Designing a minibinder against a DUF2170 domain-containing protein

The target is a DUF2170 domain-containing protein from Parendozoicomonas haliclonae.

Target sequence: MVKQKKNSQYVASFRSRQAMLGLVKKEVWIYPEHSAYIKTIENNLKATRSAAAIMNGQNQWTASSLLDALLEHCQSPDEDMQVSAIDGSECLSVVMPEQGDLELFISVSGEQILVETFLFPEEAVSDKAALNAEILRTHKLFPLSTISVERLENGQEFYAAFGALSSSSLFNSILTEIEMLAINAINMTEAYGSYLTVAAKEPALA

Starting binder sequence: MSPLEILYEFLKSTGFLSPEQIKEMEDLLNKVYGDDDDDDDDEIEAAKIELAGLIQSALKRMYFGSSFADWRKSLR

The predicted pose of the binder on its target:
């Protein structure tokens, strides 16, 4: 008797094992090109019983795990992004050769990932109050990015572009943030250029 | 003047740039804002992006040294 374990018997045994793990079968309508992605989602849903844990990031990125993922991504011949760990910190350096070797700073701190880059120093700004008011009115024009004023320990200030993500974000969302911030850093410099001055009014470093 | 030209002149005025950096940035400035009709739009845009990155990187190094990690330590 050999069609042996008929297809129906094999399928019933498989389903019994899945049910013993506490799984249920659900069917979905998708476009055909998403078939591989649905398998990825299925594997993630099987990894934990908690939908909240998946959604709320009990698989949170660390600087180490994000570094590994970014390095693997950079092995693609299409990518020339350069990533390294910053010693003694939960921070990564990302250099974007397609963006003039712009350096981005990624910090991973518990529940938050920040992606940041330097824009220009406060000394290059002719009217801080006017610029700051303009930034507050217009920063949402830059997708996924905004601007802060940061203060150094020595009291000097600078403008930084940044975006903030949950540390449980999908890798592709993190990658999108990195790429968008690099573009927006250039666009923000252009957009706020009328507030810049060609010469410092006082010597920079006392 | 365009914003990148302004930032370059600010950076140049500090004396931080080496002669090689000045040459490189001025070549890019001329490619982006010069009168040469031979350059195509893609080459001009690529030069602008490269110029912006070089200027911002040099400004960052002037304030924070050679690494981004110095920036985060300096924010404490």
């Amino acid at each position: 008797m050999v069609k042996q374990k008929k297809n129906s018997q094999y399928v019933a045994s498989f389903r019994s094992r899945q049910a013993m793990l506490g799984l249920v079968k659900k069917e979905v309508w998708i476009y055909p090109e998403h078939s591989a992605y649905i398998k990825t989602i299925e594997n993630n849903l099987k990894a934990t019983r908690s939908a909240a844990a998946i959604m709320n990031g009990q698989n949170q990125w660390t600087a180490s795990s994000l570094l590994d993922a970014l390095l693997e991504h950079c092995q693609s011949p299409d990518e020339d992004m350069q990533v390294s760990a910053i010693d003694g910190s939960e921070c990564l350096s990302v250099v974007m050769p397609e963006q003039g070797d712009l350096e981005l700073f990624i910090s991973v701190s518990g529940e938050q990932i920040l992606v940041e880059t330097f824009l220009f120093p406060e000394e290059a700004v002719s009217d801080k109050a006017a610029l700051n008011a303009e930034i507050l009115r217009t920063h949402k024009l830059f997708p996924l990015s905004t601007i802060s004023v940061e203060r150094l320990e020595n009291g000097q200030e600078f403008y930084a572009a940044f975006g903030a993500l949950s540390s449980s974000s999908l890798f592709n969302s993190i990658l999108t943030e990195i790429e968008m911030l690099a573009i927006n850093a250039i666009n923000m410099t252009e957009a706020y250029g009328s507030y810049l001055t060609v010469a410092a009014k006082e010597p920079a470093l006392a | 003047m365009s914003p990148l030209e302004i930032l370059y002149e600010f950076l140049k005025s500090t004396g931080f740039l080496s002669p090689e950096q000045i040459k490189e940035m001025e070549d890019l400035l001329n490619k982006v804002y010069g009168d040469d009709d031979d350059d195509d739009d893609d080459e001009i845009e690529a030069a602008k992006i490269e110029l912006a990155g070089l200027i911002q990187s040099a400004l960052k190094r002037m304030y924070f040294g050679s690494s981004f990690a110095d920036w985060r330590k300096s924010l404490r």

Every structure and binding outcome described here comes from prediction, and none has been measured.

In the presence of I49L/F68L, predicted binding to the target appears unaffected. In the binder's third helix, Leu49 keeps isoleucine's contact with target Ile186 but lets go of Gln99. In the fourth helix, Leu68 stays against target Glu103 and Phe105 and trades Leu104 for Ile86. Both swaps preserve hydrophobic character, which may be why they are tolerated. The starting design remains the running best.

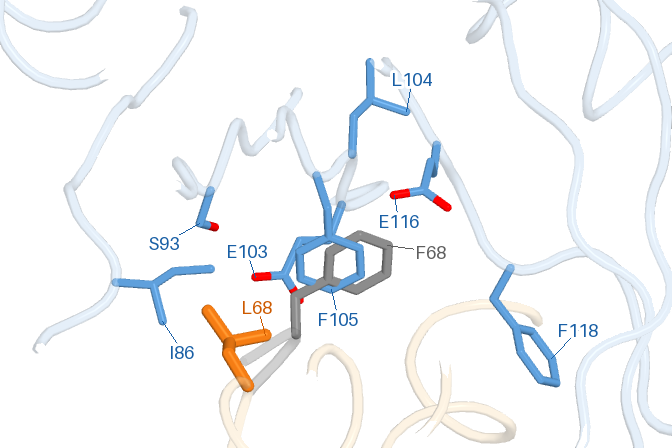
F68L is shown with the old side chain in gray, the new one in orange, and target residues including Ile86, Glu103 and Phe105 in blue. The close-ups each come from a single predicted structure, whose polar contacts are dashed; the discussion ignores those that don't recur across predictions.

In terms of predicted binding, L7H/L59F makes the binder inferior to the running best. Binder Leu7, in the first helix, lies against target Leu196, and Leu59, in the third, against target Phe118 and Pro121. The candidate cannot be placed reliably on the target, so its contacts are unknown. Polar histidine may suit a hydrophobic site poorly, or phenylalanine may be too bulky, and this pair cannot distinguish the two.

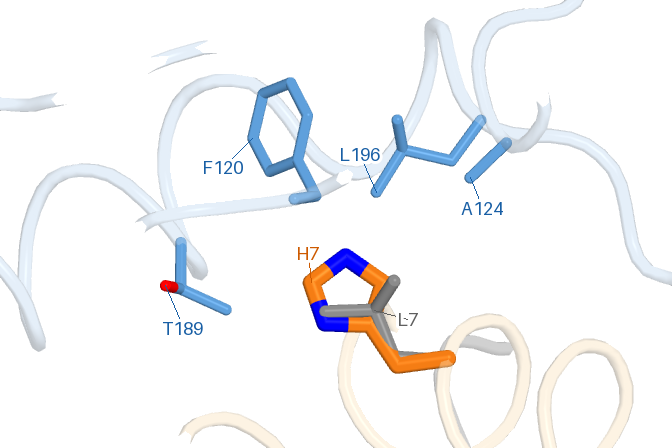
L7H is shown with target Phe120, Ala124, Thr189 and Leu196.

Set against the running best, F68Y is predicted to bind better. Binder Phe68 touches target Glu103, Leu104 and Phe105, whereas Tyr68 keeps Phe105 and shifts toward Ile86 and Cys91. Tyrosine retains the aromatic ring and adds a hydroxyl, but no hydrogen bond shows in this model, so the gain may come from how the ring is seated. F68Y is carried forward.

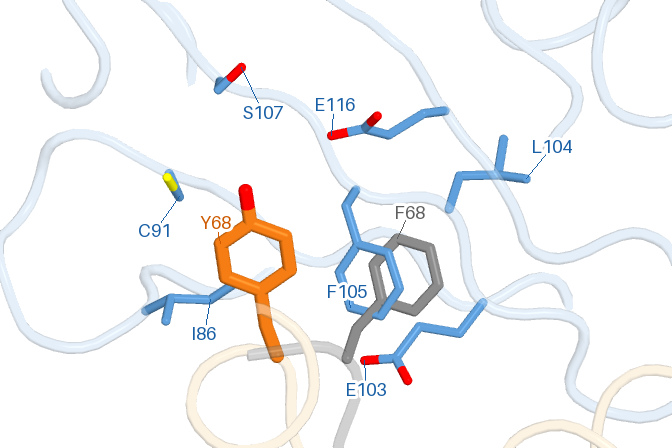
F68Y is shown with target Ile86, Cys91, Phe105 and Glu116.

With S13T/E50L, modelled binding appears unchanged. Binder Ser13, in the first helix, only grazes target Ala199, and threonine makes no lasting contact. In the third helix, Leu50 brushes the target's Glu98 to Gly100 loop as lightly as glutamate does. That polar loop probably offers little to a greasy side chain. Neither edit is kept.

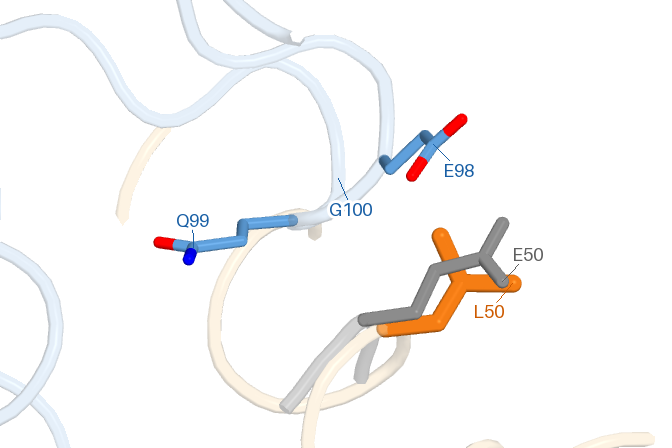
E50L is shown with target Glu98, Gln99 and Gly100.

E9D/L54F presumably leaves predicted binding on par with the running best. Shortening binder Glu9 to aspartate removes a faint first-helix contact with target Val198. In the third helix, Phe54 rests on target Gly100 as leucine does and adds a hydrogen bond between the two backbones. That bond needs no particular side chain, and the larger ring finds no new partner. The pair is set aside.

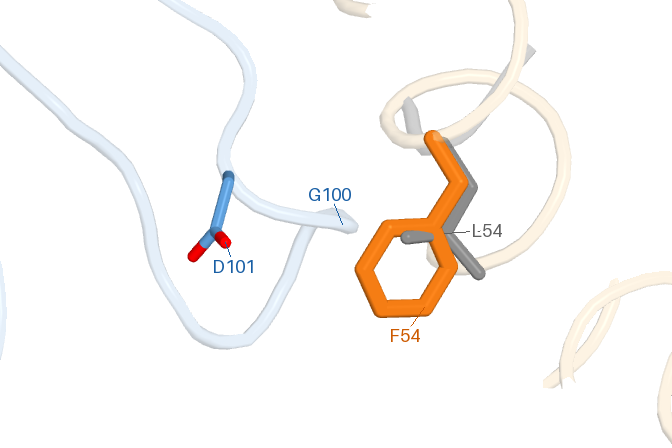
L54F is shown with target Gly100 and Asp101.

Compared with the running best, K48Y/K73N is predicted to be equivalent. Binder Lys48, in the third helix, forms a salt bridge with target Glu190, which tyrosine replaces with packing against Ile186 and Glu190. In the fourth helix, Asn73 drops lysine's marginal contact with target Glu153. The new packing may offset the lost charge pair, or neither may matter much. Both lysines stay.

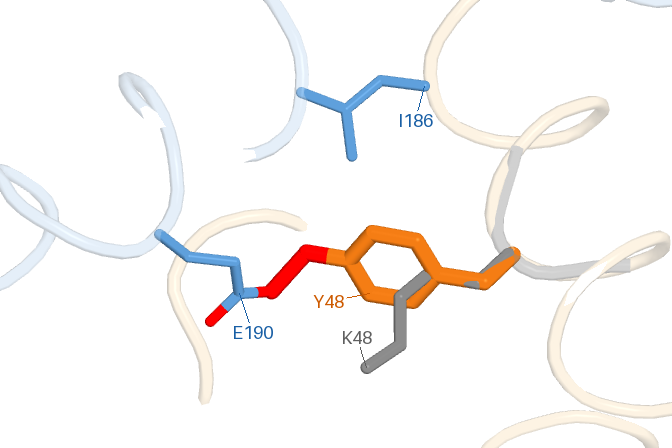
K48Y is shown with target Ile186 and Glu190.

In the presence of K60F, computed binding appears unaffected. Binder Lys60, in the third helix, lies along target Phe105 and Phe118 and forms a salt bridge with Glu103. Phenylalanine keeps the aromatic neighbors and loses the bridge, while binder Arg61 takes over the pairing with Glu103. A positive charge at position 60 therefore seems dispensable, and a ring brings no net benefit. The edit is not kept.

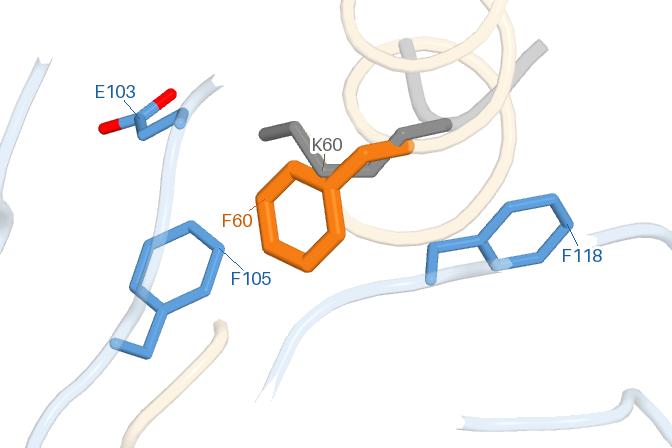
K60F is shown with target Glu103, Phe105 and Phe118.

For predicted binding, P3Y makes the binder inferior to the running best. Binder Pro3, at the start of the first helix, sits against target Thr189, Glu190 and Gly193, and tyrosine touches the same residues. Elsewhere, binder Phe10 loses target Ala199 and binder Tyr63 loses target Glu123, but both losses also occur in neutral candidates, so the contacts do not explain the result. Compact, rigid proline may simply suit the start of this helix better, and it stays.

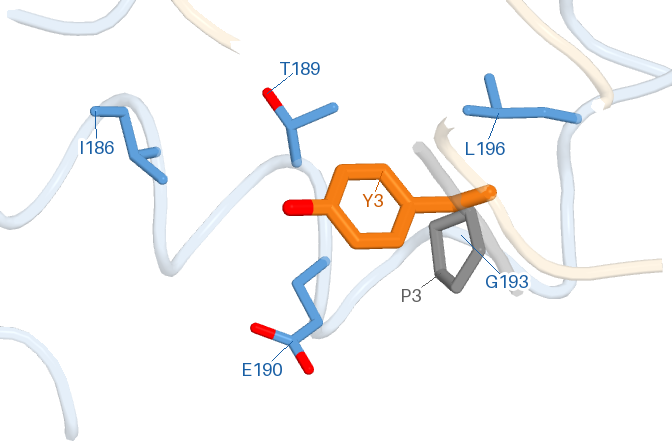
P3Y is shown with target Thr189, Glu190 and Gly193.

Relative to the running best, I6Y is predicted to bind worse. Binder Ile6, in the first helix, nestles against target Leu196, Thr197 and Val198. Tyrosine holds on to Leu196 and Thr197 but loses Val198. A branched aliphatic side chain likely fits this stretch more closely than a long, flat ring, and Ile6 is retained.

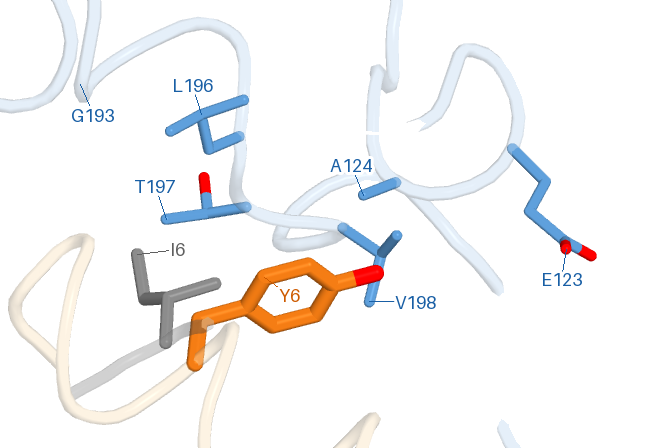
I6Y is shown with target Leu196, Thr197 and Val198.

With L54K/L59F, predicted binding appears enhanced. Binder Lys54 makes a backbone hydrogen bond with target Gly100 and brings a positive charge to an acidic loop. Phe59 takes over leucine's contacts with target Phe118 and Pro121, where a ring could fill the space more fully. Neither edit is tested alone, so the credit is shared, and both are carried forward. Since Phe59 is accommodated here, His7 becomes the likelier cause of the setback with L7H/L59F.

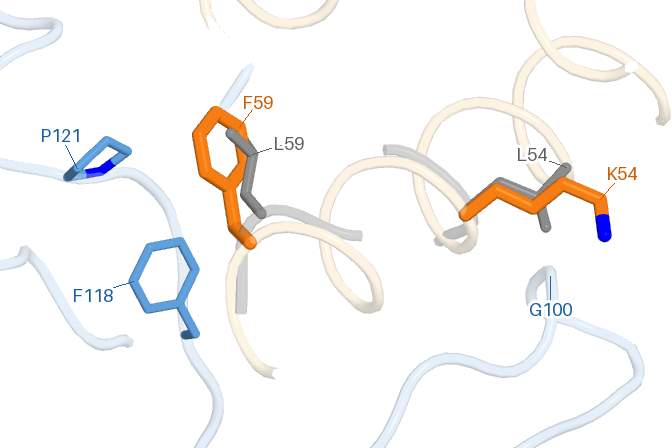
L54K/L59F is shown with target Gly100, Phe118 and Pro121.

In terms of predicted binding, L4N/L7V makes the binder far inferior to the running best. In the first helix, binder Leu4 only skims target Thr189 and Glu190, while Leu7 now lies against target Phe120 and Leu196. The edited binder has no dependable modelled placement. Shortening Leu7 may leave a hydrophobic gap, and both asparagine and valine favor helices less than leucine does, so either edit could contribute. Both leucines stay.

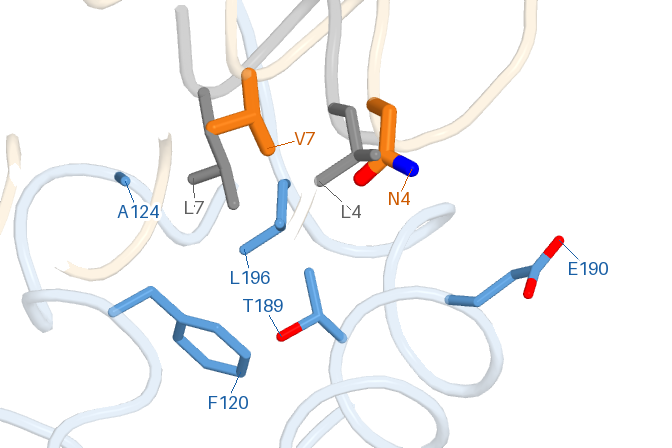
L4N/L7V is shown with target Phe120, Thr189, Glu190 and Leu196.

Measured against nothing but the running best's model, W71E is predicted to be equivalent. Binder Trp71, in the fourth helix, covers target Glu150, Leu152 and Phe158 and hydrogen-bonds to the backbone of Arg151. Glutamate keeps only Leu152. The contacts do not explain why so large a loss is tolerated, though it suggests that tryptophan contributes less than its footprint implies. Trp71 remains.

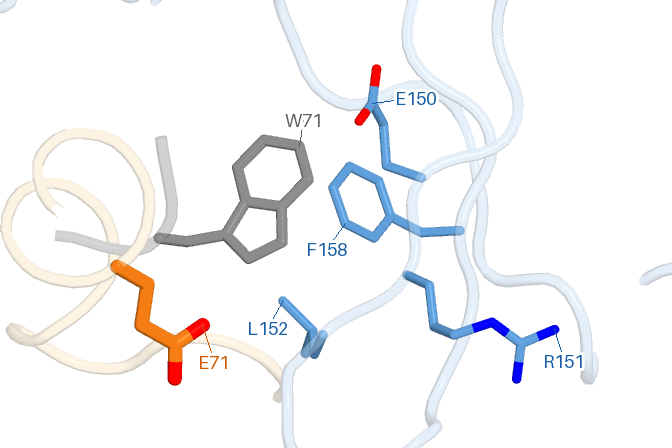
W71E is shown with target Glu150, Arg151, Leu152 and Phe158.

In the presence of R76Q, modelled binding appears unaffected. This is the binder's C-terminal residue, just beyond the fourth helix, and neither arginine nor glutamine holds a stable contact with the target in this comparison. Removing the charge probably has little to disturb, and the running best is unchanged.

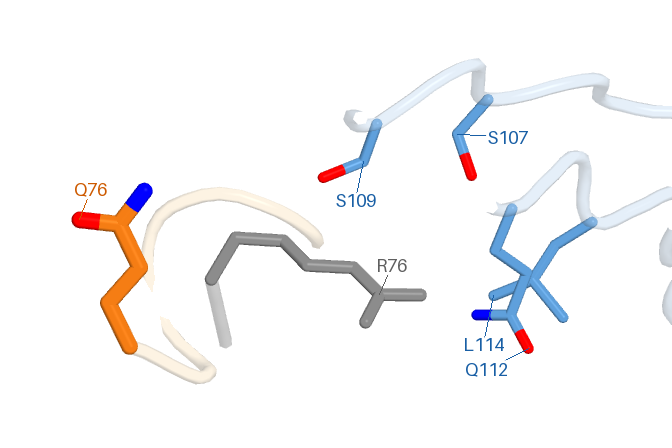
R76Q is shown with target Ser107, Ser109, Gln112 and Leu114.

K60Q presumably makes the binder far superior to the running best in predicted binding. Binder Lys60 at this stage hydrogen-bonds to the backbone of target Glu103 and lies against Phe105 and Phe118. Glutamine keeps those interactions and adds hydrogen bonds to target Thr117 and the backbone of Phe118. Its amide can both donate and accept, which plausibly suits these strands better than lysine, only a donor, or phenylalanine, which is neither. Salt bridges also form from binder Lys54 to target Asp101 and from binder Arg61 to target Glu103. K60Q is carried forward.

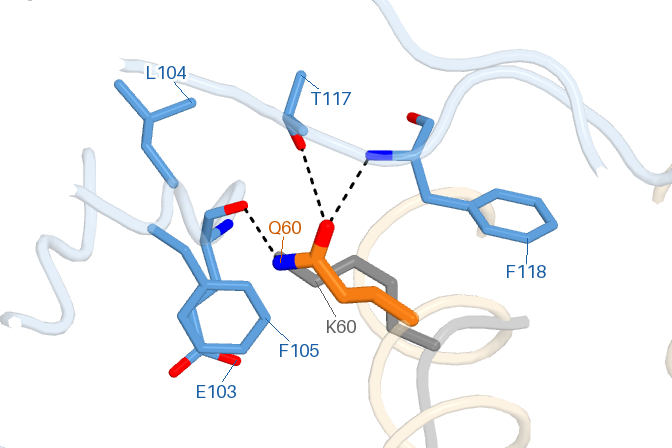
K60Q is shown with target Glu103, Phe105, Thr117 and Phe118.

Set against the running best, E50Q/S57N is predicted to bind better. Binder Glu50 merely rests on target Gly100, whereas glutamine hydrogen-bonds to the backbones of Pro97 and Glu98. Further along the third helix, Ser57 is only loosely in touch with the target, while asparagine lies against Asp101 and bonds to its backbone. Binder Gln56 also gains hydrogen bonds to target Thr117 and the Glu103 backbone. Neutral amides seem well matched to this acidic loop, although the two edits cannot be separated. Both are carried forward.

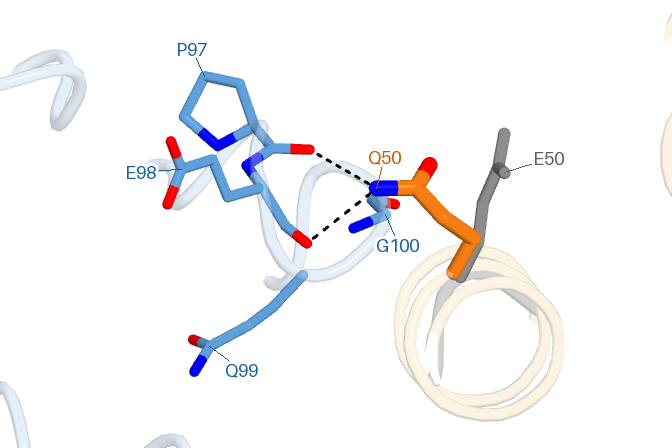
E50Q is shown with target Pro97, Glu98, Gln99 and Gly100.

With L7V/G53P, predicted binding appears greatly diminished. Binder Val7 keeps target Leu196 but exchanges Phe120 for Thr189 and Gly193. In the third helix, Gly53 sits lightly beside the target's Gln99 to Leu102 stretch, and proline presses into it and against Ile186, while binder Gln50 loses its backbone bonds. Proline may distort the helix or crowd the loop. Valine at position 7 again accompanies a large drop, though never as a lone edit. The pair is dropped.

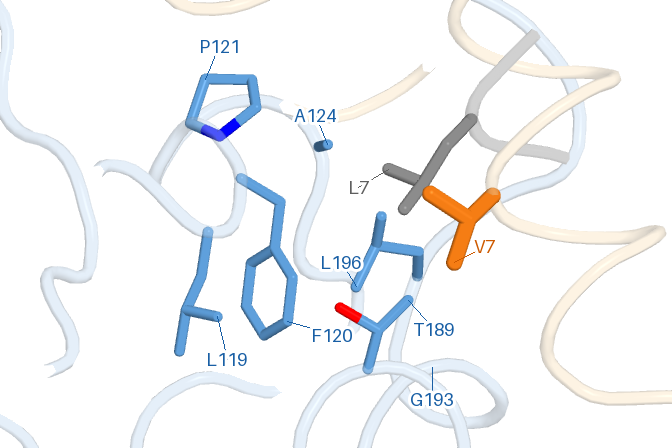
L7V is shown with target Phe120, Thr189, Gly193 and Leu196.

For predicted binding, N57S/Y68F makes the binder inferior to the running best. Both edits restore starting residues. Binder Ser57 keeps the bond to the backbone of target Asp101 but loses asparagine's packing there. Phe68 still touches target Cys91 and Phe105 but cannot make the hydrogen bond that Tyr68 now forms with Glu116. This agrees with the earlier gain from F68Y alone, though Ser57 may share in the loss. Neither reversal is kept.

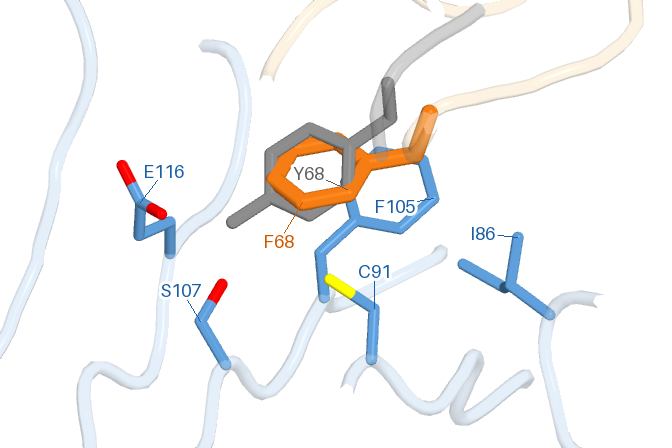
Y68F is shown with target Cys91, Phe105 and Glu116.

The best design overall carries E50Q/L54K/S57N/L59F/K60Q/F68Y. It is predicted to bind far better than the starting design, and its interface is modelled with confidence.

Final binder sequence: MSPLEILYEFLKSTGFLSPEQIKEMEDLLNKVYGDDDDDDDDEIEAAKIQLAGKIQNAFQRMYFGSSYADWRKSLR

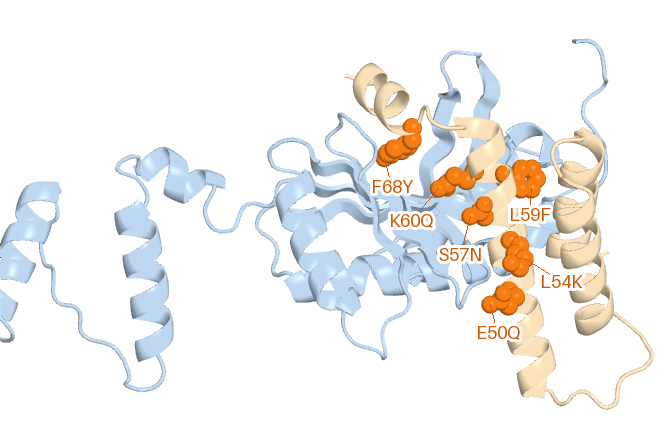
The final complex is shown with the target in pale blue, the binder in pale orange, and the side chains that differ from the start as orange spheres.

Against this target, the predictions favor hydrophobic packing combined with neutral side chains that hydrogen-bond to the target's backbone. The clearest single preference is glutamine at binder position 60, reaching target Glu103, Thr117 and Phe118. Tyrosine is favored at 68, beside target Cys91, Phe105 and Glu116. Along the target's acidic Pro97 to Asp101 loop, the models favor binder Gln50, Lys54 and Asn57, along with Phe59 against target Phe118 and Pro121, though each of these gains comes as part of a pair. In the first helix, they favor keeping compact Pro3 by target Gly193, and aliphatic Ile6 and Leu7 against the patch formed by target Phe120, Leu196 and Val198.

The predictions argue against tyrosine at binder position 3 or 6 and, on the evidence of paired edits, against histidine or valine at 7, asparagine at 4 and proline at 53. The substitutions tried at binder positions 9, 13, 48, 49, 71, 73 and 76 leave predicted binding about level, so these look like the places with the most freedom.